Biochemist: A binder for the PB1 domain of rat Next to BRCA1 gene 1 protein faces a mixed surface: it has to cover greasy side chains without stranding the charged and polar groups beside them. We begin with a 70-residue minibinder.

Target: QVTLNVTFKNETQSFLVSDPENTTWADVEAMVKVSFDLNTIQIKYLDEENEEISINSQGEYEEALKMANIKQGNQLQMQVHEG

Starting binder: MAAAVRERVRRILRLLARNPRQQAFLDREIDSPEFRRYLEEVVRRDGEEEAVLAVARVILRRFRRAFRGQ

Structure prediction before any mutation:
Amino acid sequence: QVTLNVTFKNETQSFLVSDPENTTWADVEAMVKVSFDLNTIQIKYLDEENEEISINSQGEYEEALKMANIKQGNQLQMQVHEG
Amino acid sequence: MAAAVRERVRRILRLLARNPRQQAFLDREIDSPEFRRYLEEVVRRDGEEEAVLAVARVILRRFRRAFRGQ
């Protein structure tokens, strides 16, 4: 399982993905839109050096999950930008 | 059509539930006649993607009100 720590402006919400193999990037993106009441968003995650990396596809999401598993204790720090 | 959209709403909102009681609340709302009708209406009016978001937003508002402080 993986914890997504999602920040928009100064608000952080945590989401538990209990079955990452059955949760798509599209589902995560929709959940973020709904949770923060946003329409058009860009989502980035922070690597272990706090550099922002964009997620724009299922494949990039899967790479982020691998990094979280290997290097960050199954946690992913995500930043949301409107627009 | 509507069943697939409803299951996607369930999948999205499941990410927010922290315990079985919260999950049960979301399932009741998702499966209610009220939200089945609302979902069908929004699908017809605005399409499936918009319906997922619209229905999920309304149910999430009710969820947050019901579980304030949890």
């Amino acid at each position: 399982q993986v914890t997504l720590n999602v920040t928009f402006k100064n608000e952080t919400q945590s989401f538990l993905v209990s079955d990452p193999e059955n949760t798509t990037w599209a589902d995560v993106e929709a959940m973020v839109k709904v949770s923060f009441d946003l329409n058009t968003i860009q989502i980035k995650y922070l690597d272990e050096e706090n550099e922002e990396i964009s997620i724009n596809s299922q494949g990039e999401y899967e790479e982020a999950l691998k990094m979280a598993n290997i290097k960050q204790g199954n946690q992913l720090q995500m930043q949301v930008h409107e627009g | 059509m509507a069943a697939a959209v409803r299951e996607r709403v369930r999948r999205i909102l499941r990410l927010l539930a922290r315990n079985p009681r919260q999950q049960a609340f979301l399932d009741r709302e998702i499966d209610s006649p009220e939200f089945r009708r609302y979902l069908e209406e929004v699908v017809r009016r605005d399409g499936e993607e918009e319906a997922v978001l619209a229905v999920a937003r309304v149910i999430l508002r009710r969820f947050r009100r019901a579980f304030r402080g949890q």

Structural biologist: Every structure and binding outcome here is computed rather than measured.

Biochemist: Binder Phe63, in helix 4, has no steady contact with the target. Is the F63L mutant a stronger binder than the starting design?

Structural biologist: Yes, it is predicted to be stronger, and it becomes the running best. Leu63 also stays off the target. Binder Leu16 gains contact with target Met31, while binder Arg18 loses its hydrogen bond to the target's Ser14 backbone, so the benefit may be indirect.

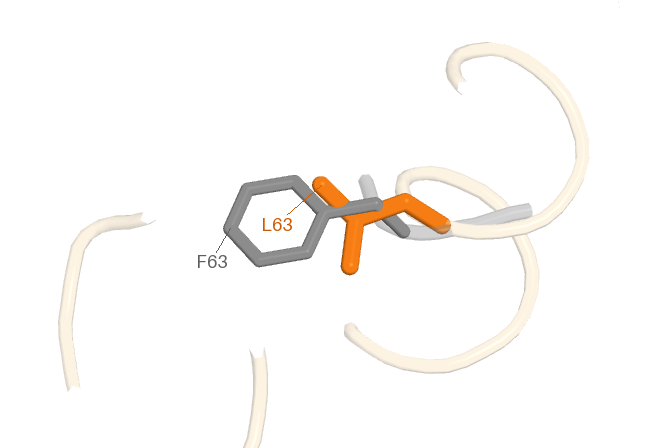
F63L, with the old side chain gray and the new one orange; target residues, blue in these close-ups, are too distant to appear here. Throughout, dashed lines are the polar contacts of just the one model drawn; some don't hold up in repeat predictions, and the text doesn't count them.

Biochemist: Binder Arg8 and Arg11 form salt bridges with target Asp27, binder Leu16 rests on target Phe15 and Met31, and binder Arg64 hydrogen-bonds to the target's Ser35 backbone. Does combining R8N, R11H, L16S and R64S weaken the interaction?

Structural biologist: Yes, the predicted interaction weakens greatly. No reliable bound arrangement emerges. Losing charge pairing and hydrophobic cover together probably explains it, but no single mutation can be blamed.

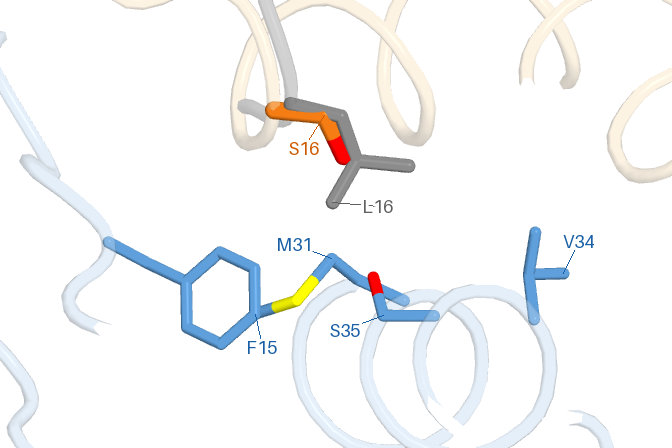
L16S, with target Phe15, Met31, Val34 and Ser35.

Biochemist: Arg18, in a binder loop, now lacks a lasting target partner. What does R18K do to affinity?

Structural biologist: It has no discernible effect on predicted affinity and is not kept. Lysine preserves the charge and likewise finds no steady partner.

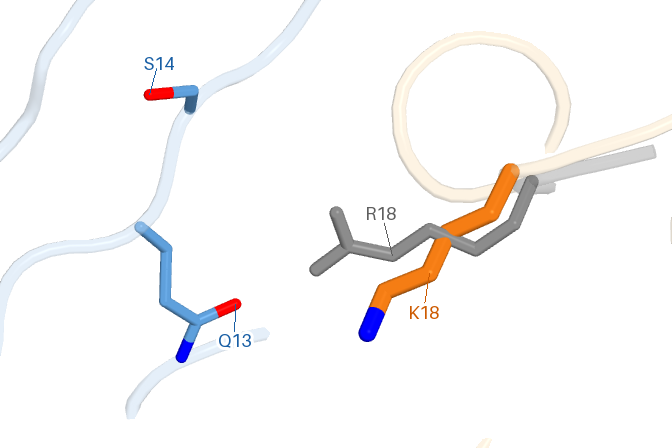
R18K, with target Gln13 and Ser14.

Biochemist: Binder Ile12, in helix 1, lies against target Ala30 and Met31; binder Arg18 and Arg45 have no regular target contacts. Would I12V, R18K and R45E leave binding unaffected?

Structural biologist: No, predicted binding rises, and all three enter the running best. Val12 keeps those partners and also touches target Asp27. A smaller side chain may let the helix settle closer, but the charge reversal in helix 3 could also contribute.

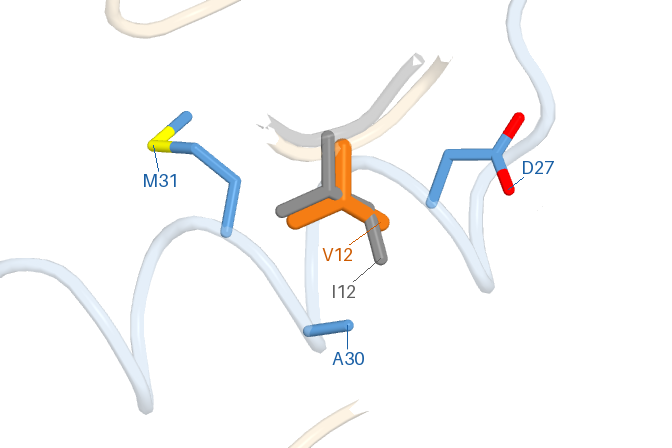
I12V, with target Asp27, Ala30 and Met31.

Biochemist: V5A, R14Y, I30V and V42A change binder residues that don't engage the target. Is this mutant stronger than the running best?

Structural biologist: No, it is predicted to be weaker. The replacements don't engage it either, so contacts offer no explanation. Trimming three hydrophobic side chains might loosen the binder's own fold.

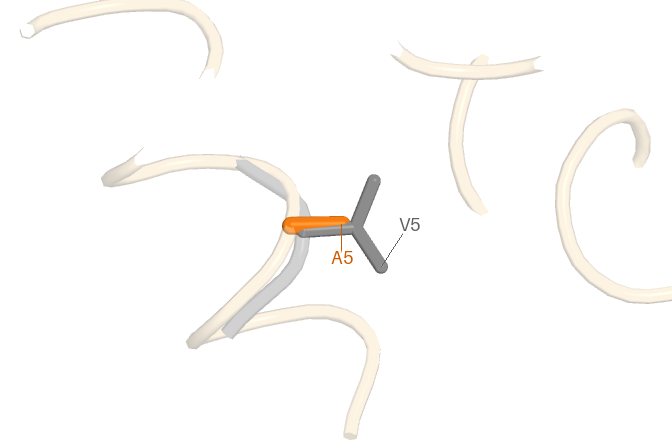
V5A, with no target residue near enough to draw.

Biochemist: Binder Val12 touches target Asp27, Ala30 and Met31, and binder Leu16 touches target Phe15 and Met31. Do V12I and L16I, with E45R and D46Y outside the interface, weaken the interaction?

Structural biologist: No, the modelled interaction is essentially unaffected, and the running best stands. Ile12 loses target Asp27 and Ile16 loses target Phe15, but both still cover Met31, which may suffice. Two earlier mutations are reversed here without net cost, so I wouldn't call Val12 essential.

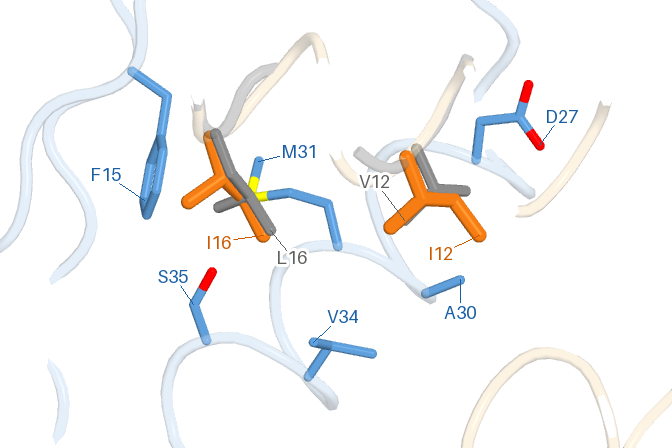
V12I and L16I, with target Phe15, Asp27, Ala30, Met31, Val34 and Ser35.

Biochemist: Binder Arg36, in helix 3, makes no sustained target contact. How does R36H affect affinity?

Structural biologist: Predicted affinity decreases. His36 makes none either, so the interface doesn't account for the loss.

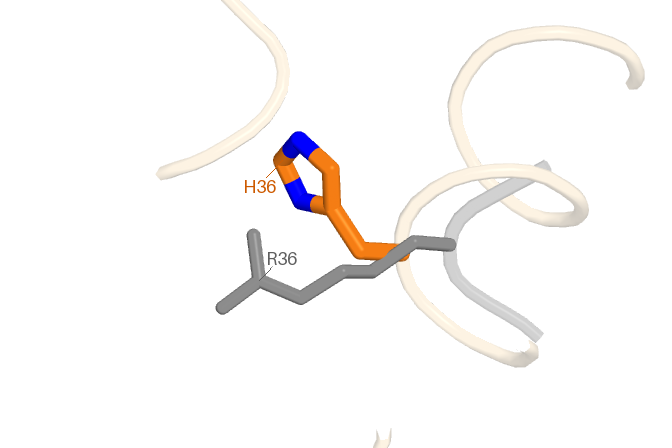
R36H, with no target residue close enough to show.

Biochemist: In binder helix 4, Leu53 touches target Ala30 and Lys33. Binder Ala56 and Arg57 meet target Val34, and Arg57 also pairs with target Asp37 and hydrogen-bonds to the target's Asn39 and Leu38 backbone. Would L53I, A56V and R57L leave binding unchanged?

Structural biologist: No, predicted binding drops sharply. All three replacements touch target Val34, but Leu57 cannot make the polar links, and binder Leu60 and Arg64 lose their contacts too. The missing polar network is a plausible cause, though β-branched residues may also suit this helix poorly.

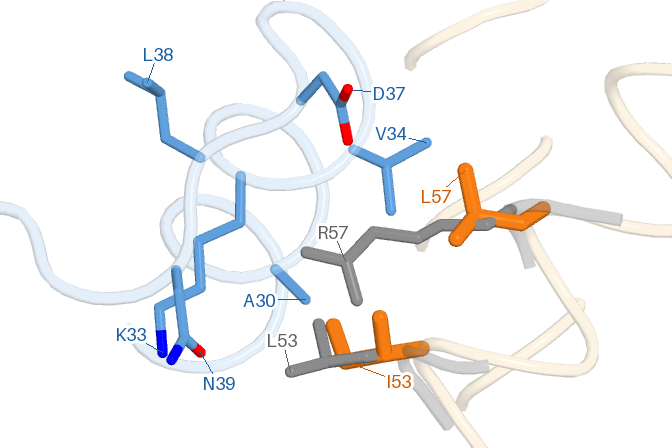
R57L and L53I, with target Ala30, Lys33, Val34, Asp37, Leu38 and Asn39.

Biochemist: Binder Arg14 sits in helix 1 without a target partner. Does R14Y alone make a stronger binder than the running best?

Structural biologist: No, predicted binding is equivalent, so Arg14 stays. Tyrosine finds no partner either. The earlier loss involving R14Y therefore probably owes more to V5A, I30V or V42A.

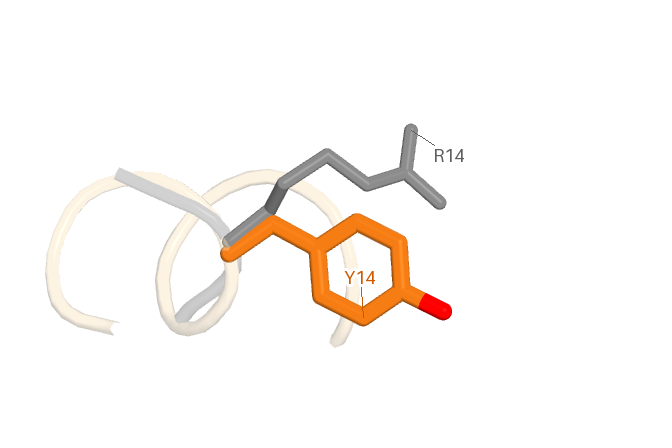
R14Y, with no target residue within drawing range.

Biochemist: Binder Arg11 lies against target Asp27 and forms a salt bridge with it. Does R11Y weaken the interaction?

Structural biologist: Yes, it weakens the predicted interaction. Tyr11 touches Asp27 and hydrogen-bonds to target Thr23, but cannot pair charges. Binder Arg8 also loses its hydrogen bond to the target's Ala26 backbone. The new bond seems a poor exchange for a positive charge beside the carboxylate.

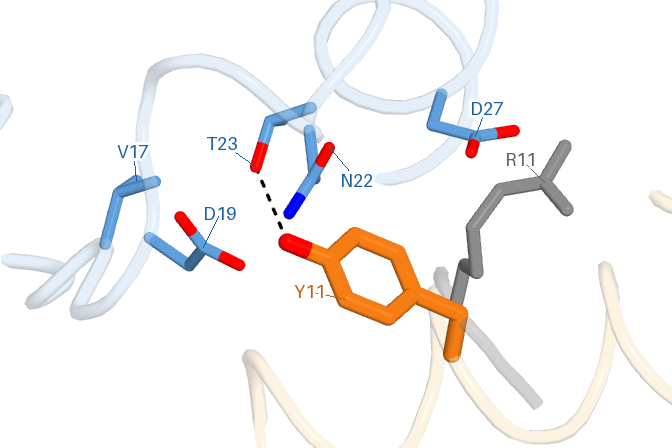
R11Y, with target Val17, Asp19, Asn22, Thr23 and Asp27.

Biochemist: Binder Leu15, in helix 1, nestles among target Val17, Thr23, Val28 and Met31. What is the effect of L15R on affinity?

Structural biologist: Computed affinity falls steeply. Arg15 still touches Met31, forms a salt bridge with target Asp19 and hydrogen-bonds to Thr23, but neighbouring binder residues lose packing. Those polar gains apparently cannot replace leucine's fit in a largely nonpolar patch.

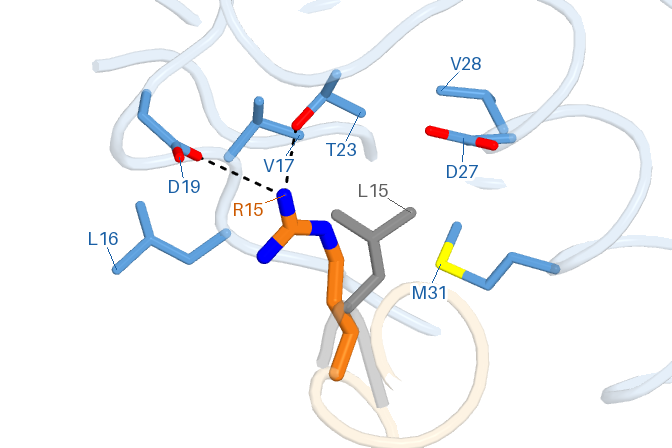
L15R, with target residues including Val17, Asp19, Thr23, Val28 and Met31.

Biochemist: Binder Arg8 holds target Ala26 and Asp27, binder Val12 and Leu53 flank target Ala30, and binder Arg64 reaches target Ser35. Is it true that R8Y, V12R, L53M and R64Q would leave binding unaffected?

Structural biologist: No, predicted binding drops a long way. The binder has no trustworthy placement, so I can't assign new contacts. A long, charged arginine in valine's snug site is one suspect, and losing the Arg8 salt bridge is another.

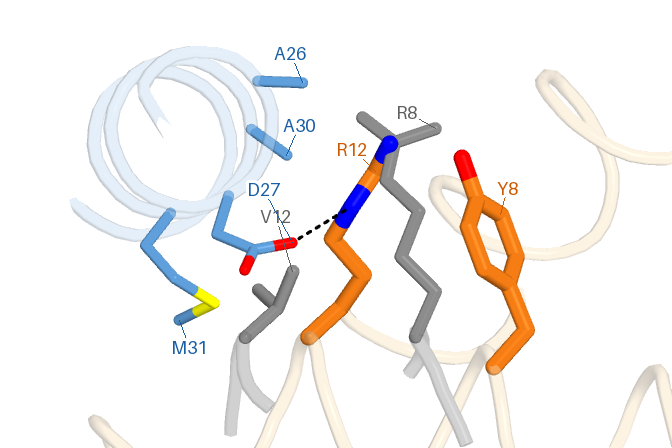
V12R and R8Y, with target Ala26, Asp27, Ala30 and Met31.

Biochemist: Return to binder Leu15, on the patch around target Val17 and Met31. Is the L15H mutant stronger than the running best?

Structural biologist: No, it is predicted to be far weaker. His15 retains those partners and hydrogen-bonds to the backbone of the target's Leu16, but loses target Thr23 and Val28. As with arginine, a polar side chain seems ill suited here even when it finds a bond.

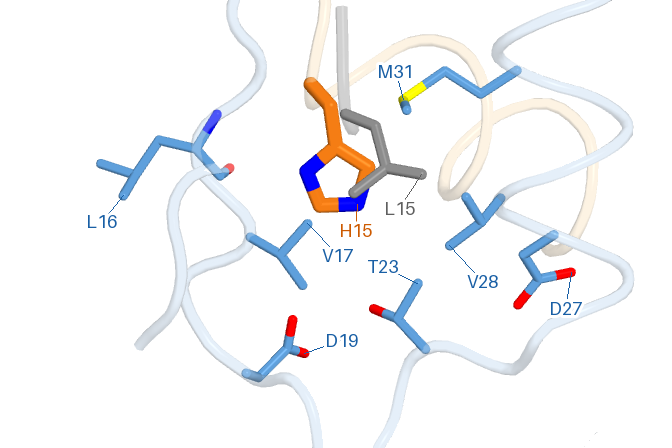
L15H, with target residues including Leu16, Val17, Thr23, Val28 and Met31.

Biochemist: Binder Arg11 and Arg57 pair with target Asp27 and Asp37 respectively, binder Leu15 fills that patch, and binder Leu60 touches target Val34. Do R11Y, L15V, R57M and L60F weaken the interaction?

Structural biologist: Yes, the modelled interaction weakens. Tyr11 bonds to target Thr23, Val15 meets target Phe15 and Met31, and Met57 and Phe60 touch Val34. Binder Arg61 takes over pairing with Asp37, which perhaps cannot offset the lost arginines and the smaller residue at 15.

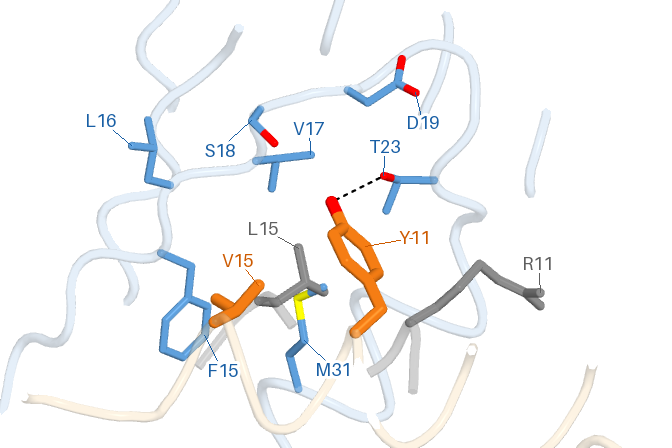
L15V and R11Y, with target residues including Phe15, Val17, Thr23 and Met31.

Biochemist: Binder Ala56 rests on target Val34. How does affinity respond to A56G, together with E7A, V42L and Q70D at noncontacting positions?

Structural biologist: Expected affinity decreases. Gly56 only grazes Val34, and the others remain out of contact. Glycine removes a packing methyl group and tends to destabilize helices, although its share of the loss isn't isolated.

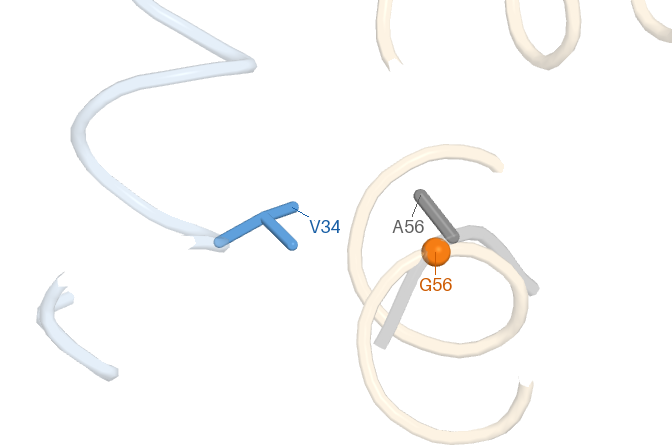
A56G, with target Val34.

Biochemist: Binder Val12 meets target Asp27, Ala30 and Met31, binder Ala54 has no target partner, and binder Leu60 covers target Val34. Would V12I, A54R and L60A leave binding as it is?

Structural biologist: No, predicted binding falls heavily. Ile12 keeps valine's partners and Arg54 gains none, while Ala60 scarcely reaches Val34 and binder Ala56 loses it. Since isoleucine at 12 is tolerated in other designs, uncovering Val34 is my leading inference.

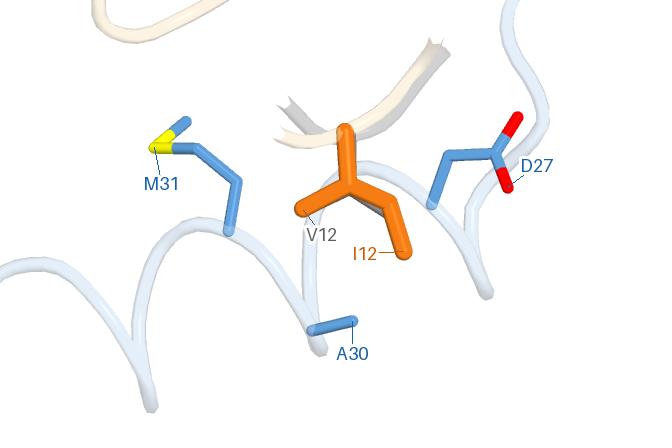
V12I, with target Asp27, Ala30 and Met31.

Biochemist: Binder Arg64, late in helix 4, hydrogen-bonds to the target's Ser35 backbone. Does the R64F mutant bind more strongly than the running best?

Structural biologist: No, predicted binding is weaker. Phe64 makes no lasting contact, and its ring cannot donate that hydrogen bond, which probably explains the loss.

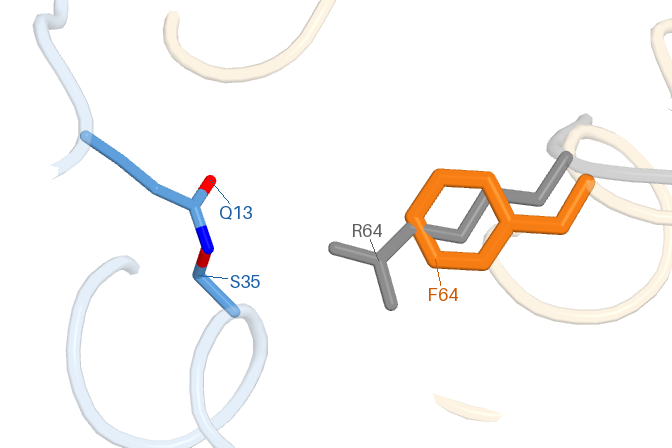
R64F, with target Gln13 and Ser35.

Biochemist: Binder Leu16 touches target Phe15 and Met31, and binder Arg57 holds the target's loop from Asp37 to Asn39; binder Ala4 and Val52 have no steady partners. Do A4R, L16I, V52M and R57K weaken the interaction?

Structural biologist: No, the predicted interaction tightens, and this becomes the running best. Ile16 lies on target Met31 and Val34, Met52 reaches target Ala30, and Lys57 preserves the salt bridge and hydrogen bonds to the loop. Arg4 makes no contact, and binder Leu15 loses target Val17. Broader cover of the target helix with the polar links intact may explain the gain, but the credit belongs to the set.

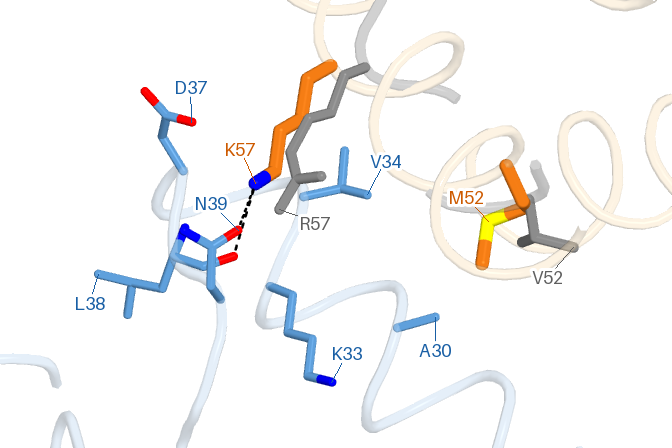
R57K and V52M, with target Ala30, Lys33, Val34, Asp37, Leu38 and Asn39.

Biochemist: Binder Arg8 and Arg11 still pair with target Asp27, and binder Leu60 touches target Val34. What do R8D, R11V and L60F do to affinity?

Structural biologist: Predicted affinity decreases. Asp8 has no partner, Val11 touches Asp27 without pairing charges, and Phe60 meets target Val34 and Ser35. Binder Met52 loses its contact, and binder Arg64 its bond to Ser35. Replacing positive charge with negative near Asp27 probably hurts, and the bulkier ring may contribute.

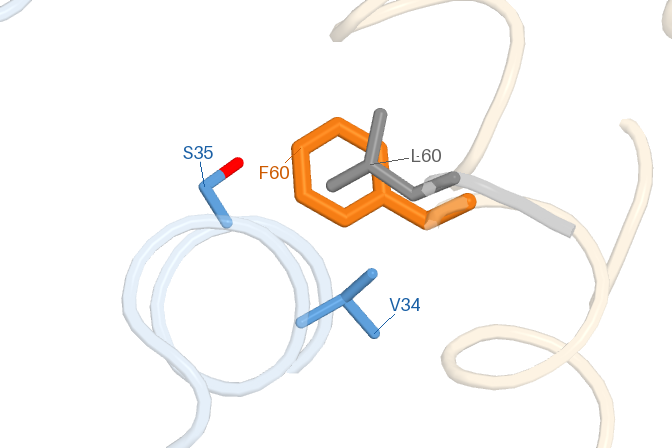
L60F, with target Val34 and Ser35.

Biochemist: Which design comes out best overall?

Structural biologist: The one carrying A4R, I12V, L16I, R18K, R45E, V52M, R57K and F63L. It is predicted to bind far better than the start. Its confidently modelled interface also includes hydrogen bonds from binder Lys18 to the target's Ser14 backbone and from binder Arg64 to target Gln13.

Final binder: MAARVRERVRRVLRLIAKNPRQQAFLDREIDSPEFRRYLEEVVREDGEEEAMLAVAKVILRRLRRAFRGQ

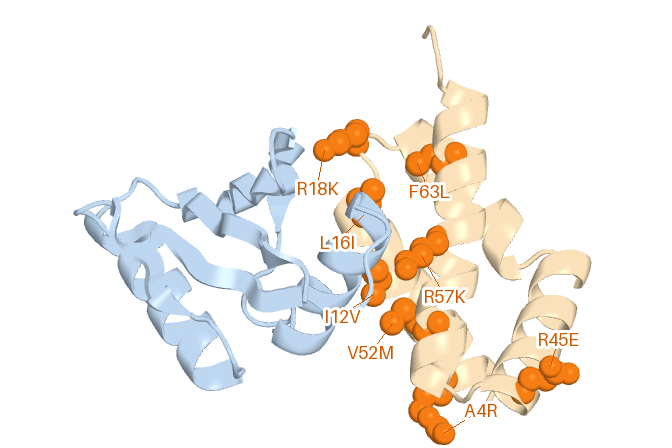
The final complex, with the target pale blue, the binder pale orange and side chains that differ from the start as orange spheres.

Biochemist: So what does this target want from a binder?

Structural biologist: The predictions favor a hydrophobic centre, laid by binder helices 1 and 4 over target Ala30, Met31 and Val34. On the binder, that means valine or isoleucine at 12, leucine at 15, leucine or isoleucine at 16, and Leu53, Ala56 and Leu60, perhaps helped by Met52.

Around that centre, they favor positive side chains: binder Arg8 and Arg11 for target Asp27, lysine or arginine at binder position 57 for the target's Asp37 loop, and binder Arg64 for the target's Ser35 backbone.

They disfavor polar residues at binder position 15 and aromatic replacements for Arg11 or Arg64. Less certainly, since the mutations come in groups, they disfavor removing the positive charge at 8 or 57, putting arginine at 12, or shrinking 56 or 60. Positions away from the interface also deserve care, because changes there can move predicted binding in either direction.